A binder for this site on a YwqJ-like deaminase has to satisfy two kinds of chemistry at once. The surface, mostly helical, mixes leucine, valine and isoleucine side chains that favor burial with arginines and other polar groups that need either water or a well-placed partner.

The target sequence: MQHEPGTLLYDPATDKVGEYQDRSGPYAMLRPVGGGREWQADPTALRPATTQERLSAGVRAANQRARTDAPFLVDIGAPRPPVPTPDCAECVDLAARRADARATHDYSAETDANVLLRSHQRREHQD

The starting design, a 65-residue minibinder with three helices: SEAARLRQRDKFVAHARRIYDRLRREGKLSPEKIELGRGFFKDVEDQPFAGDLQPIVEMLLSELV

Predicted complex (target, then binder):
Amino acid sequence: MQHEPGTLLYDPATDKVGEYQDRSGPYAMLRPVGGGREWQADPTALRPATTQERLSAGVRAANQRARTDAPFLVDIGAPRPPVPTPDCAECVDLAARRADARATHDYSAETDANVLLRSHQRREHQD
Amino acid sequence: SEAARLRQRDKFVAHARRIYDRLRREGKLSPEKIELGRGFFKDVEDQPFAGDLQPIVEMLLSELV
Repeated sequence: MQHEPGTLLYDPATDKVGEYQDRSGPYAMLRPVGGGREWQADPTALRPATTQERLSAGVRAANQRARTDAPFLVDIGAPRPPVPTPDCAECVDLAARRADARATHDYSAETDANVLLRSHQRREHQD
Repeated sequence: SEAARLRQRDKFVAHARRIYDRLRREGKLSPEKIELGRGFFKDVEDQPFAGDLQPIVEMLLSELV
């Protein structure tokens, strides 16, 4: 099975989660979350990282960036900010709540608005 | 500053914990989601560094809600 570049995979041989980069001969090349040296893995042994594994890797990577002044975290599966549907009043309301949160630097409220907007869109727009 | 980043981090974690505790108390979390939150909060407590957790908290809450 071929993986998309950027997919987070669990490698049981190293007990690590890595981001799939490309194939190199018989090997899959994985990069540590947050950056670093790639390693070679057996592509037949890899599986998608569970949500718990992805969250744990994200916490570690965020902490490493804080200690090392490294570039921003590679995508751990966090989605881009959701795009509201313009003809939907609830989408427009949630996007306005997000904009207000951004304007006041209320990052928890911004996070909540994104979560609610994604949940609303899953139920009403992307079924 | 590192101290300011730690305060911001602690605010995100406390916010996420309040939501998680409410959902759990209300019976709205499956056993898998209960364990997902427990694992996240343990990882955060075990690693008290000034990382920006906003995107990870958003991912957690998106799974719970």

Every structure here, and every gain, loss or tie, was computed rather than measured. Each round mutated the parent, meaning the best binder so far.

In round 1, the Phe40Leu+Gln47Ile variant was predicted to bind far more weakly than the parent. The binder's Phe40, in helix 2, had rested against target Val59, while Gln47, in the following loop, had grazed target Val59, Arg60 and Asn63. The variant could not be placed reliably. A smaller hydrophobic group or the loss of an amide beside polar neighbors could have been responsible.

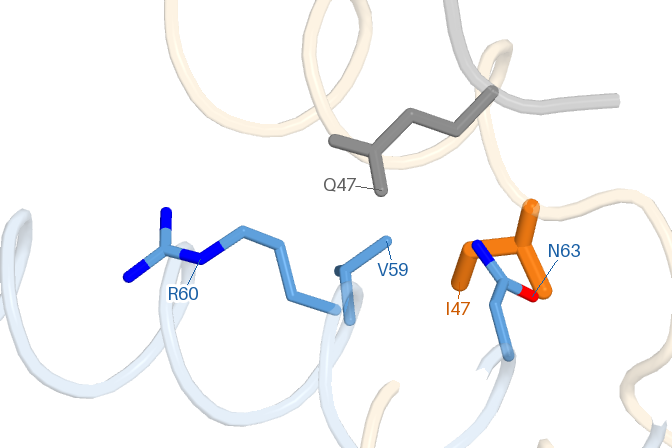
Gln47Ile overlaid on the parent's pose near Val59, Arg60 and Asn63, with the old side chain gray, the new one orange and target residues blue. Dashes in these pictures mark polar contacts in a single prediction; a bond that most other predictions lack is treated as absent in the text.

Round 2 made Ser62Trp+Val65Thr, which would probably compromise binding. Near the end of helix 3, the tryptophan lay against target Arg118, Ser119 and Arg122, a region the serine had hardly reached. The terminal threonine, however, only brushed target Val115, where valine had sat snugly. Losing that hydrophobic contact may have outweighed the added bulk, though neither mutation was tried alone.

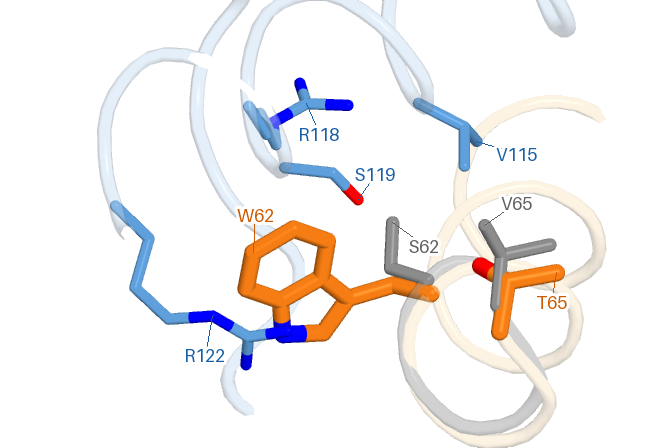
Ser62Trp+Val65Thr with target Val115, Arg118, Ser119 and Arg122.

Gln54Arg, in round 3, was likely neutral for binding. This helix 3 position gave up a hydrogen bond to target Thr111 and leaned on target Tyr107 instead, apparently an even trade.

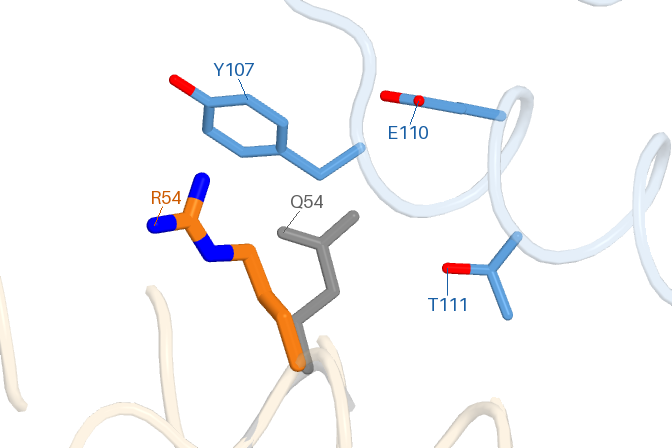
Gln54Arg with target Tyr107, Glu110 and Thr111.

With Met59Ile in round 4, predicted binding was weaker than the parent's. The binder's methionine, in helix 3, had touched target Arg54 and Leu55. The shorter, branched isoleucine kept Leu55 and exchanged Arg54 for Ile76, on a target loop. These contacts alone did not explain the decline.

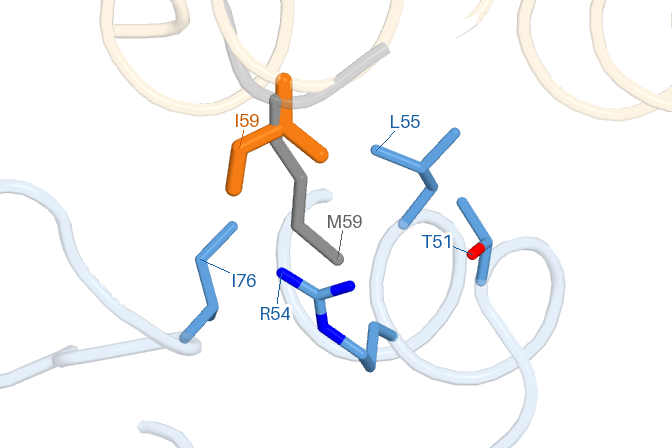
Met59Ile with target Thr51, Arg54, Leu55 and Ile76.

Val57Leu, in round 5, would probably impair binding as well. The helix 3 valine had only skimmed target Thr111, and the leucine variant had no dependable pose. With so little contact to lose, the cause may have lain in the binder's own packing.

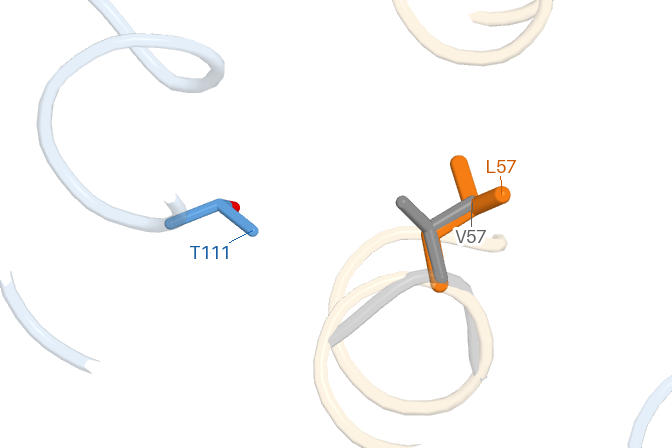
Val57Leu with target Thr111.

Round 6 tried Gln47Asn, which was likely beneficial for binding. One methylene shorter, the amide settled against target Val59, Arg60 and Asn63, all of which glutamine had merely grazed. Nearby, the binder's Phe49 gained a backbone hydrogen bond to Asn63, and its Asp43 and Ala50 reached target Val59 and Ala62, respectively, although binder Leu53 and Glu63 lost contacts. The shorter side chain seemed to seat the whole loop better. This variant became the parent.

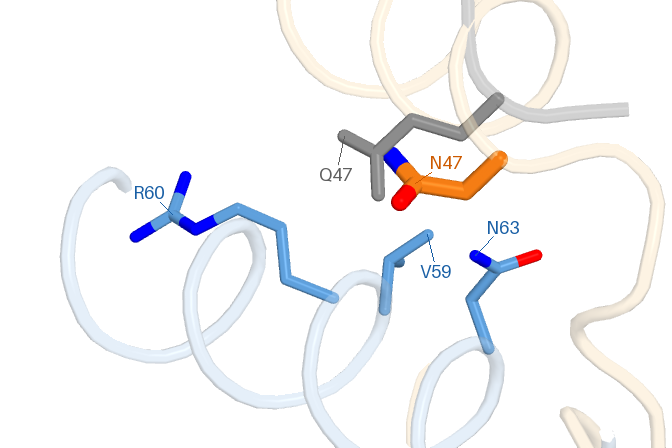
Gln47Asn with target Val59, Arg60 and Asn63.

In round 7, the Gly51Lys+Glu58Asp variant was predicted to bind about as strongly as the parent. The loop lysine stayed at the margin, near target Ala62 and Ala66. In helix 3, the shorter aspartate lost glutamate's hydrogen bond to target Asn114 and its salt bridge to Arg118. New contacts by the binder's Ser62, Glu63 and Val65 may have compensated. The parent was kept.

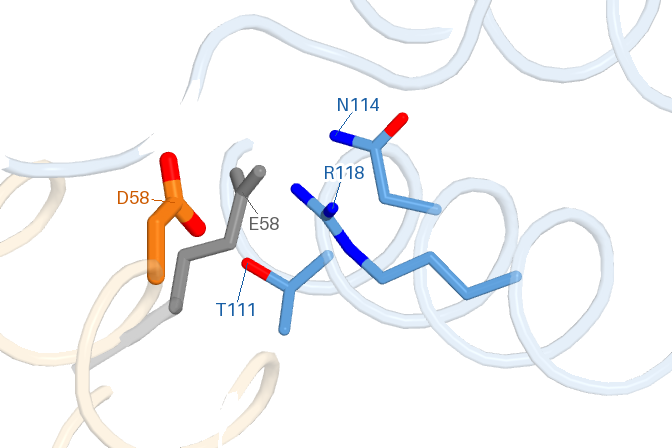
Glu58Asp with target Thr111, Asn114 and Arg118.

Ile56Phe+Ser62Asp, in round 8, would probably improve binding. In helix 3, the phenylalanine lay against target Leu55, Gly58 and Ile76, much as isoleucine had, and a glycine's lack of a side chain plausibly left room for the ring. The aspartate turned serine's hydrogen bond with target Arg118 into a salt bridge. Either could have driven the gain, and both were carried forward.

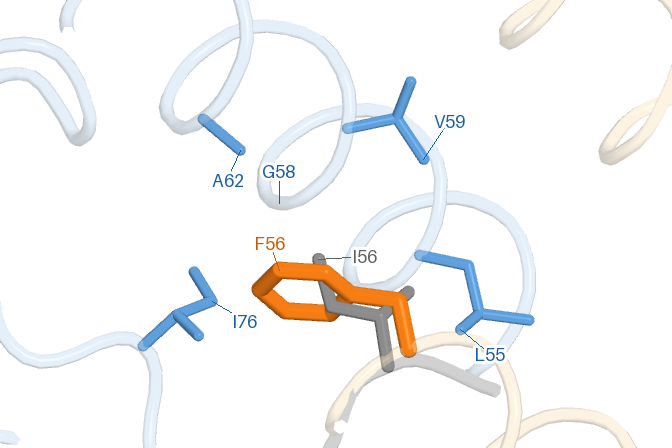
Ile56Phe with target Leu55, Gly58, Val59, Ala62 and Ile76.

Round 9's Gln8Ile+Val65Arg was likely very detrimental to binding. The binder's Gln8, in helix 1, had been only lightly in touch with target Tyr107, while Val65 had covered target Val115. No trustworthy pose emerged. Putting a positive charge near the target's Arg118 and Arg122 was a plausible cause, but the isoleucine could not be cleared.

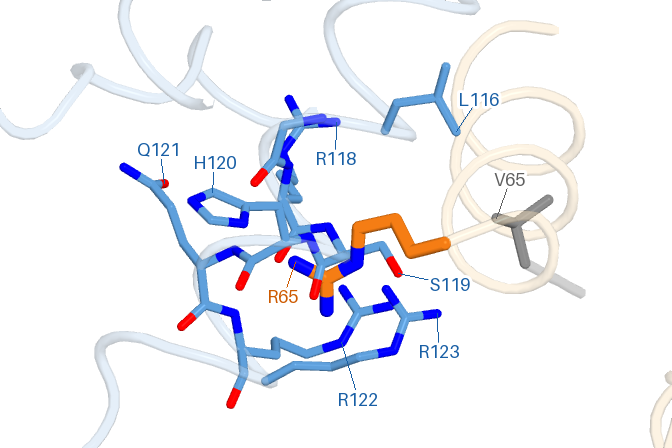
Val65Arg overlaid on the parent's pose, with target Leu116 through Arg123.

In round 10, Ala50Ile+Glu63Ile gave much weaker predicted binding than the parent. The loop isoleucine met target Asn63, where alanine had held no steady contact, and the helix 3 isoleucine touched target Thr51 just as glutamate had. The contacts did not account for so large a drop, though both mutations set hydrophobic groups against polar partners.

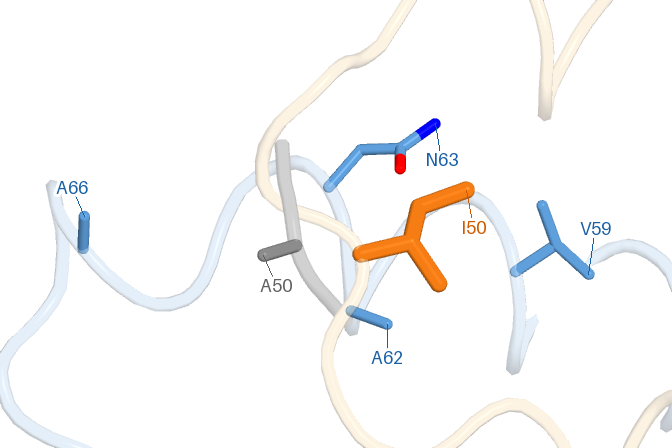
Ala50Ile with target Val59, Ala62, Asn63 and Ala66.

Met59Phe, in round 11, would probably weaken binding severely. The ring left target Arg54 and spread across Thr51, Leu55, Ile76 and Ala78. Farther away, the binder's Asp43 and Asn47 lost their hold on target Val59, and Phe49 lost its backbone hydrogen bond to Asn63. The bulkier side chain may have levered the binder out of position.

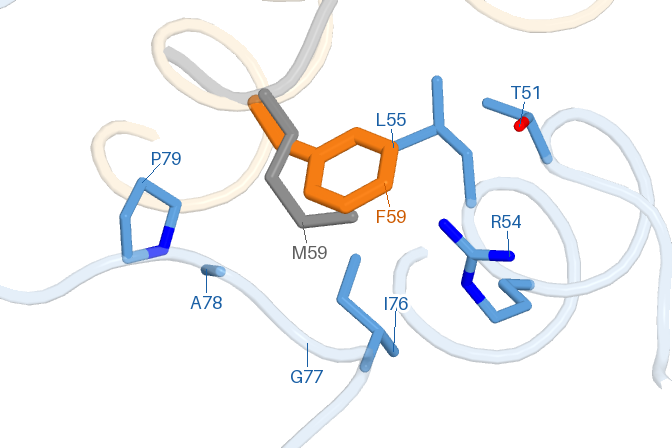
Met59Phe with target Thr51, Arg54, Leu55 and Ile76 through Pro79.

Round 12 repeated Gln54Arg on the current parent, and it was again likely neutral for binding. Once more, contact with target Tyr107 replaced the hydrogen bond to Thr111, suggesting that either long polar side chain could serve. Glutamine stayed.

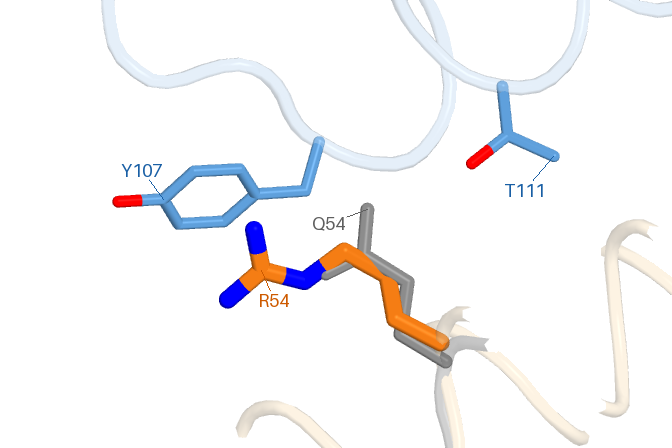
Gln54Arg with target Tyr107 and Thr111.

In round 13, the Phe56Tyr+Glu58Asp variant was predicted to bind far more weakly than the parent. Its pose was too uncertain to read contacts from. Since Glu58Asp had been tolerated in round 7, suspicion fell on the tyrosine's hydroxyl, which might have been stranded among target Leu55, Gly58 and Ile76. Still, shortening the acid that paired with target Arg118 might have cost more in this parent.

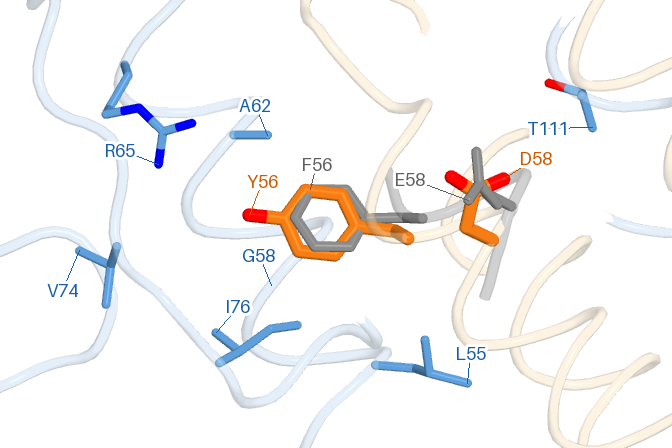
Phe56Tyr+Glu58Asp with target Leu55, Gly58, Ala62, Arg65, Val74, Ile76 and Thr111.

Round 14 returned to Met59Ile, which would now probably improve binding. As in round 4, isoleucine left target Arg54 and touched Leu55 and Ile76, but this time it also reached Ala78. The parent had since acquired Asn47, Phe56 and Asp62, and the neighboring Phe56 in particular may have changed how isoleucine fitted against the target loop. The same mutation thus had opposite predicted effects in two backgrounds. It was carried forward.

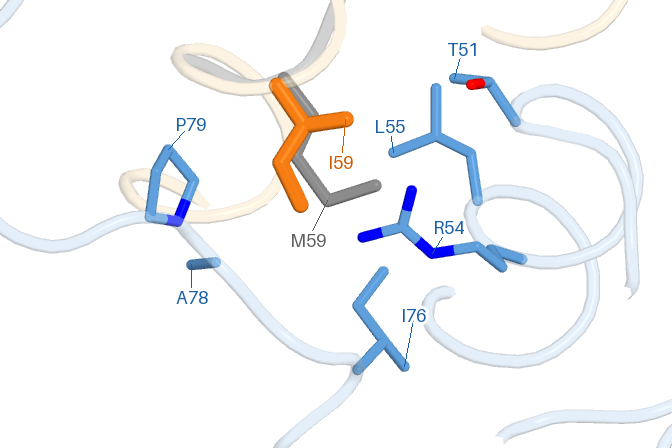
Met59Ile with target Thr51, Arg54, Leu55, Ile76, Ala78 and Pro79.

Val65Phe, in round 15, was likely neutral for binding. The phenylalanine preserved contact with target Val115 and added a backbone hydrogen bond to Ser119. A hydrophobic side chain seemed sufficient here, with no reward for size, and valine stayed.

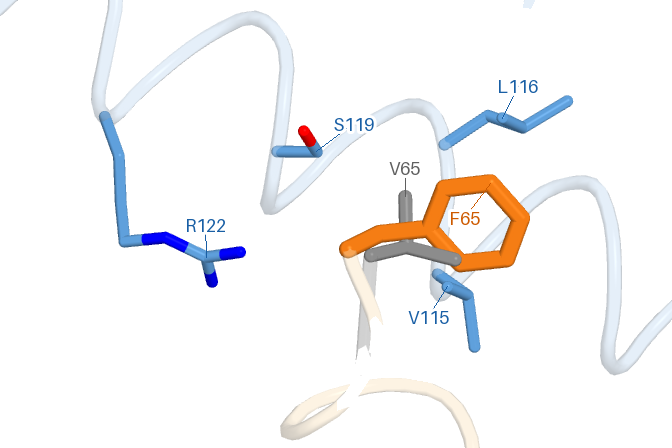
Val65Phe with target Val115, Leu116, Ser119 and Arg122.

In round 16, the Gly51Ser+Leu60Phe variant was predicted to bind more strongly than the parent. The loop serine remained peripheral, brushing target Ala62 and Arg65. In helix 3, phenylalanine made firm contact with target Leu55, which leucine had scarcely touched. Better burial of Leu55 was the more visible explanation, but serine might also have stiffened the loop. Both were kept.

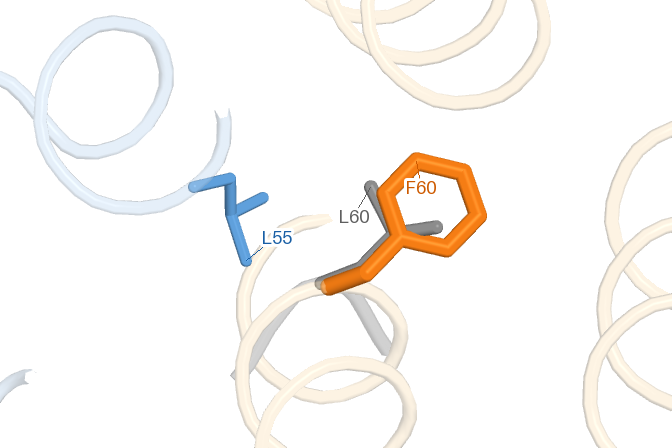
Leu60Phe with target Leu55.

That variant was the best overall, with a confidently modelled interface and far better predicted binding than the start. It carried Gln47Asn+Gly51Ser+Ile56Phe+Met59Ile+Leu60Phe+Ser62Asp.

Its sequence: SEAARLRQRDKFVAHARRIYDRLRREGKLSPEKIELGRGFFKDVEDNPFASDLQPFVEIFLDELV

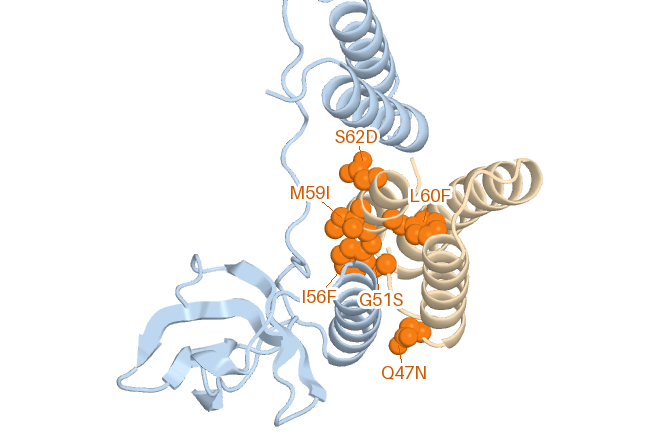
The final complex, with the target pale blue, the binder pale orange and side chains that differ from the start shown as orange spheres.

The predictions favor a binder that covers the target's Leu55, Gly58, Val59 and Ile76 with closely fitted hydrophobic groups: phenylalanines at binder positions 40, 56 and 60 and, in that setting, isoleucine at 59. They favor a short amide at binder position 47, in a loop whose backbone hydrogen-bonds to target Asn63. On the other side, the best model paired binder Glu58 and Asp62 with target Arg118, and covered target Val115 with binder Leu61 and Val65. Binder Phe12 against target Tyr107, and binder His15 bonded to target Asp112, also contributed contacts but were never varied. Position 54 accepted glutamine or arginine.

The predictions argue against phenylalanine at binder position 59 and leucine at 57. Less certainly, because these came in pairs, they discourage a hydroxyl on the ring at 56, polar or positive residues at 65, leucine at 40, and isoleucine at 8, 47, 50 or 63. Extra contact was favored only when it appeared to fit with the rest of the interface.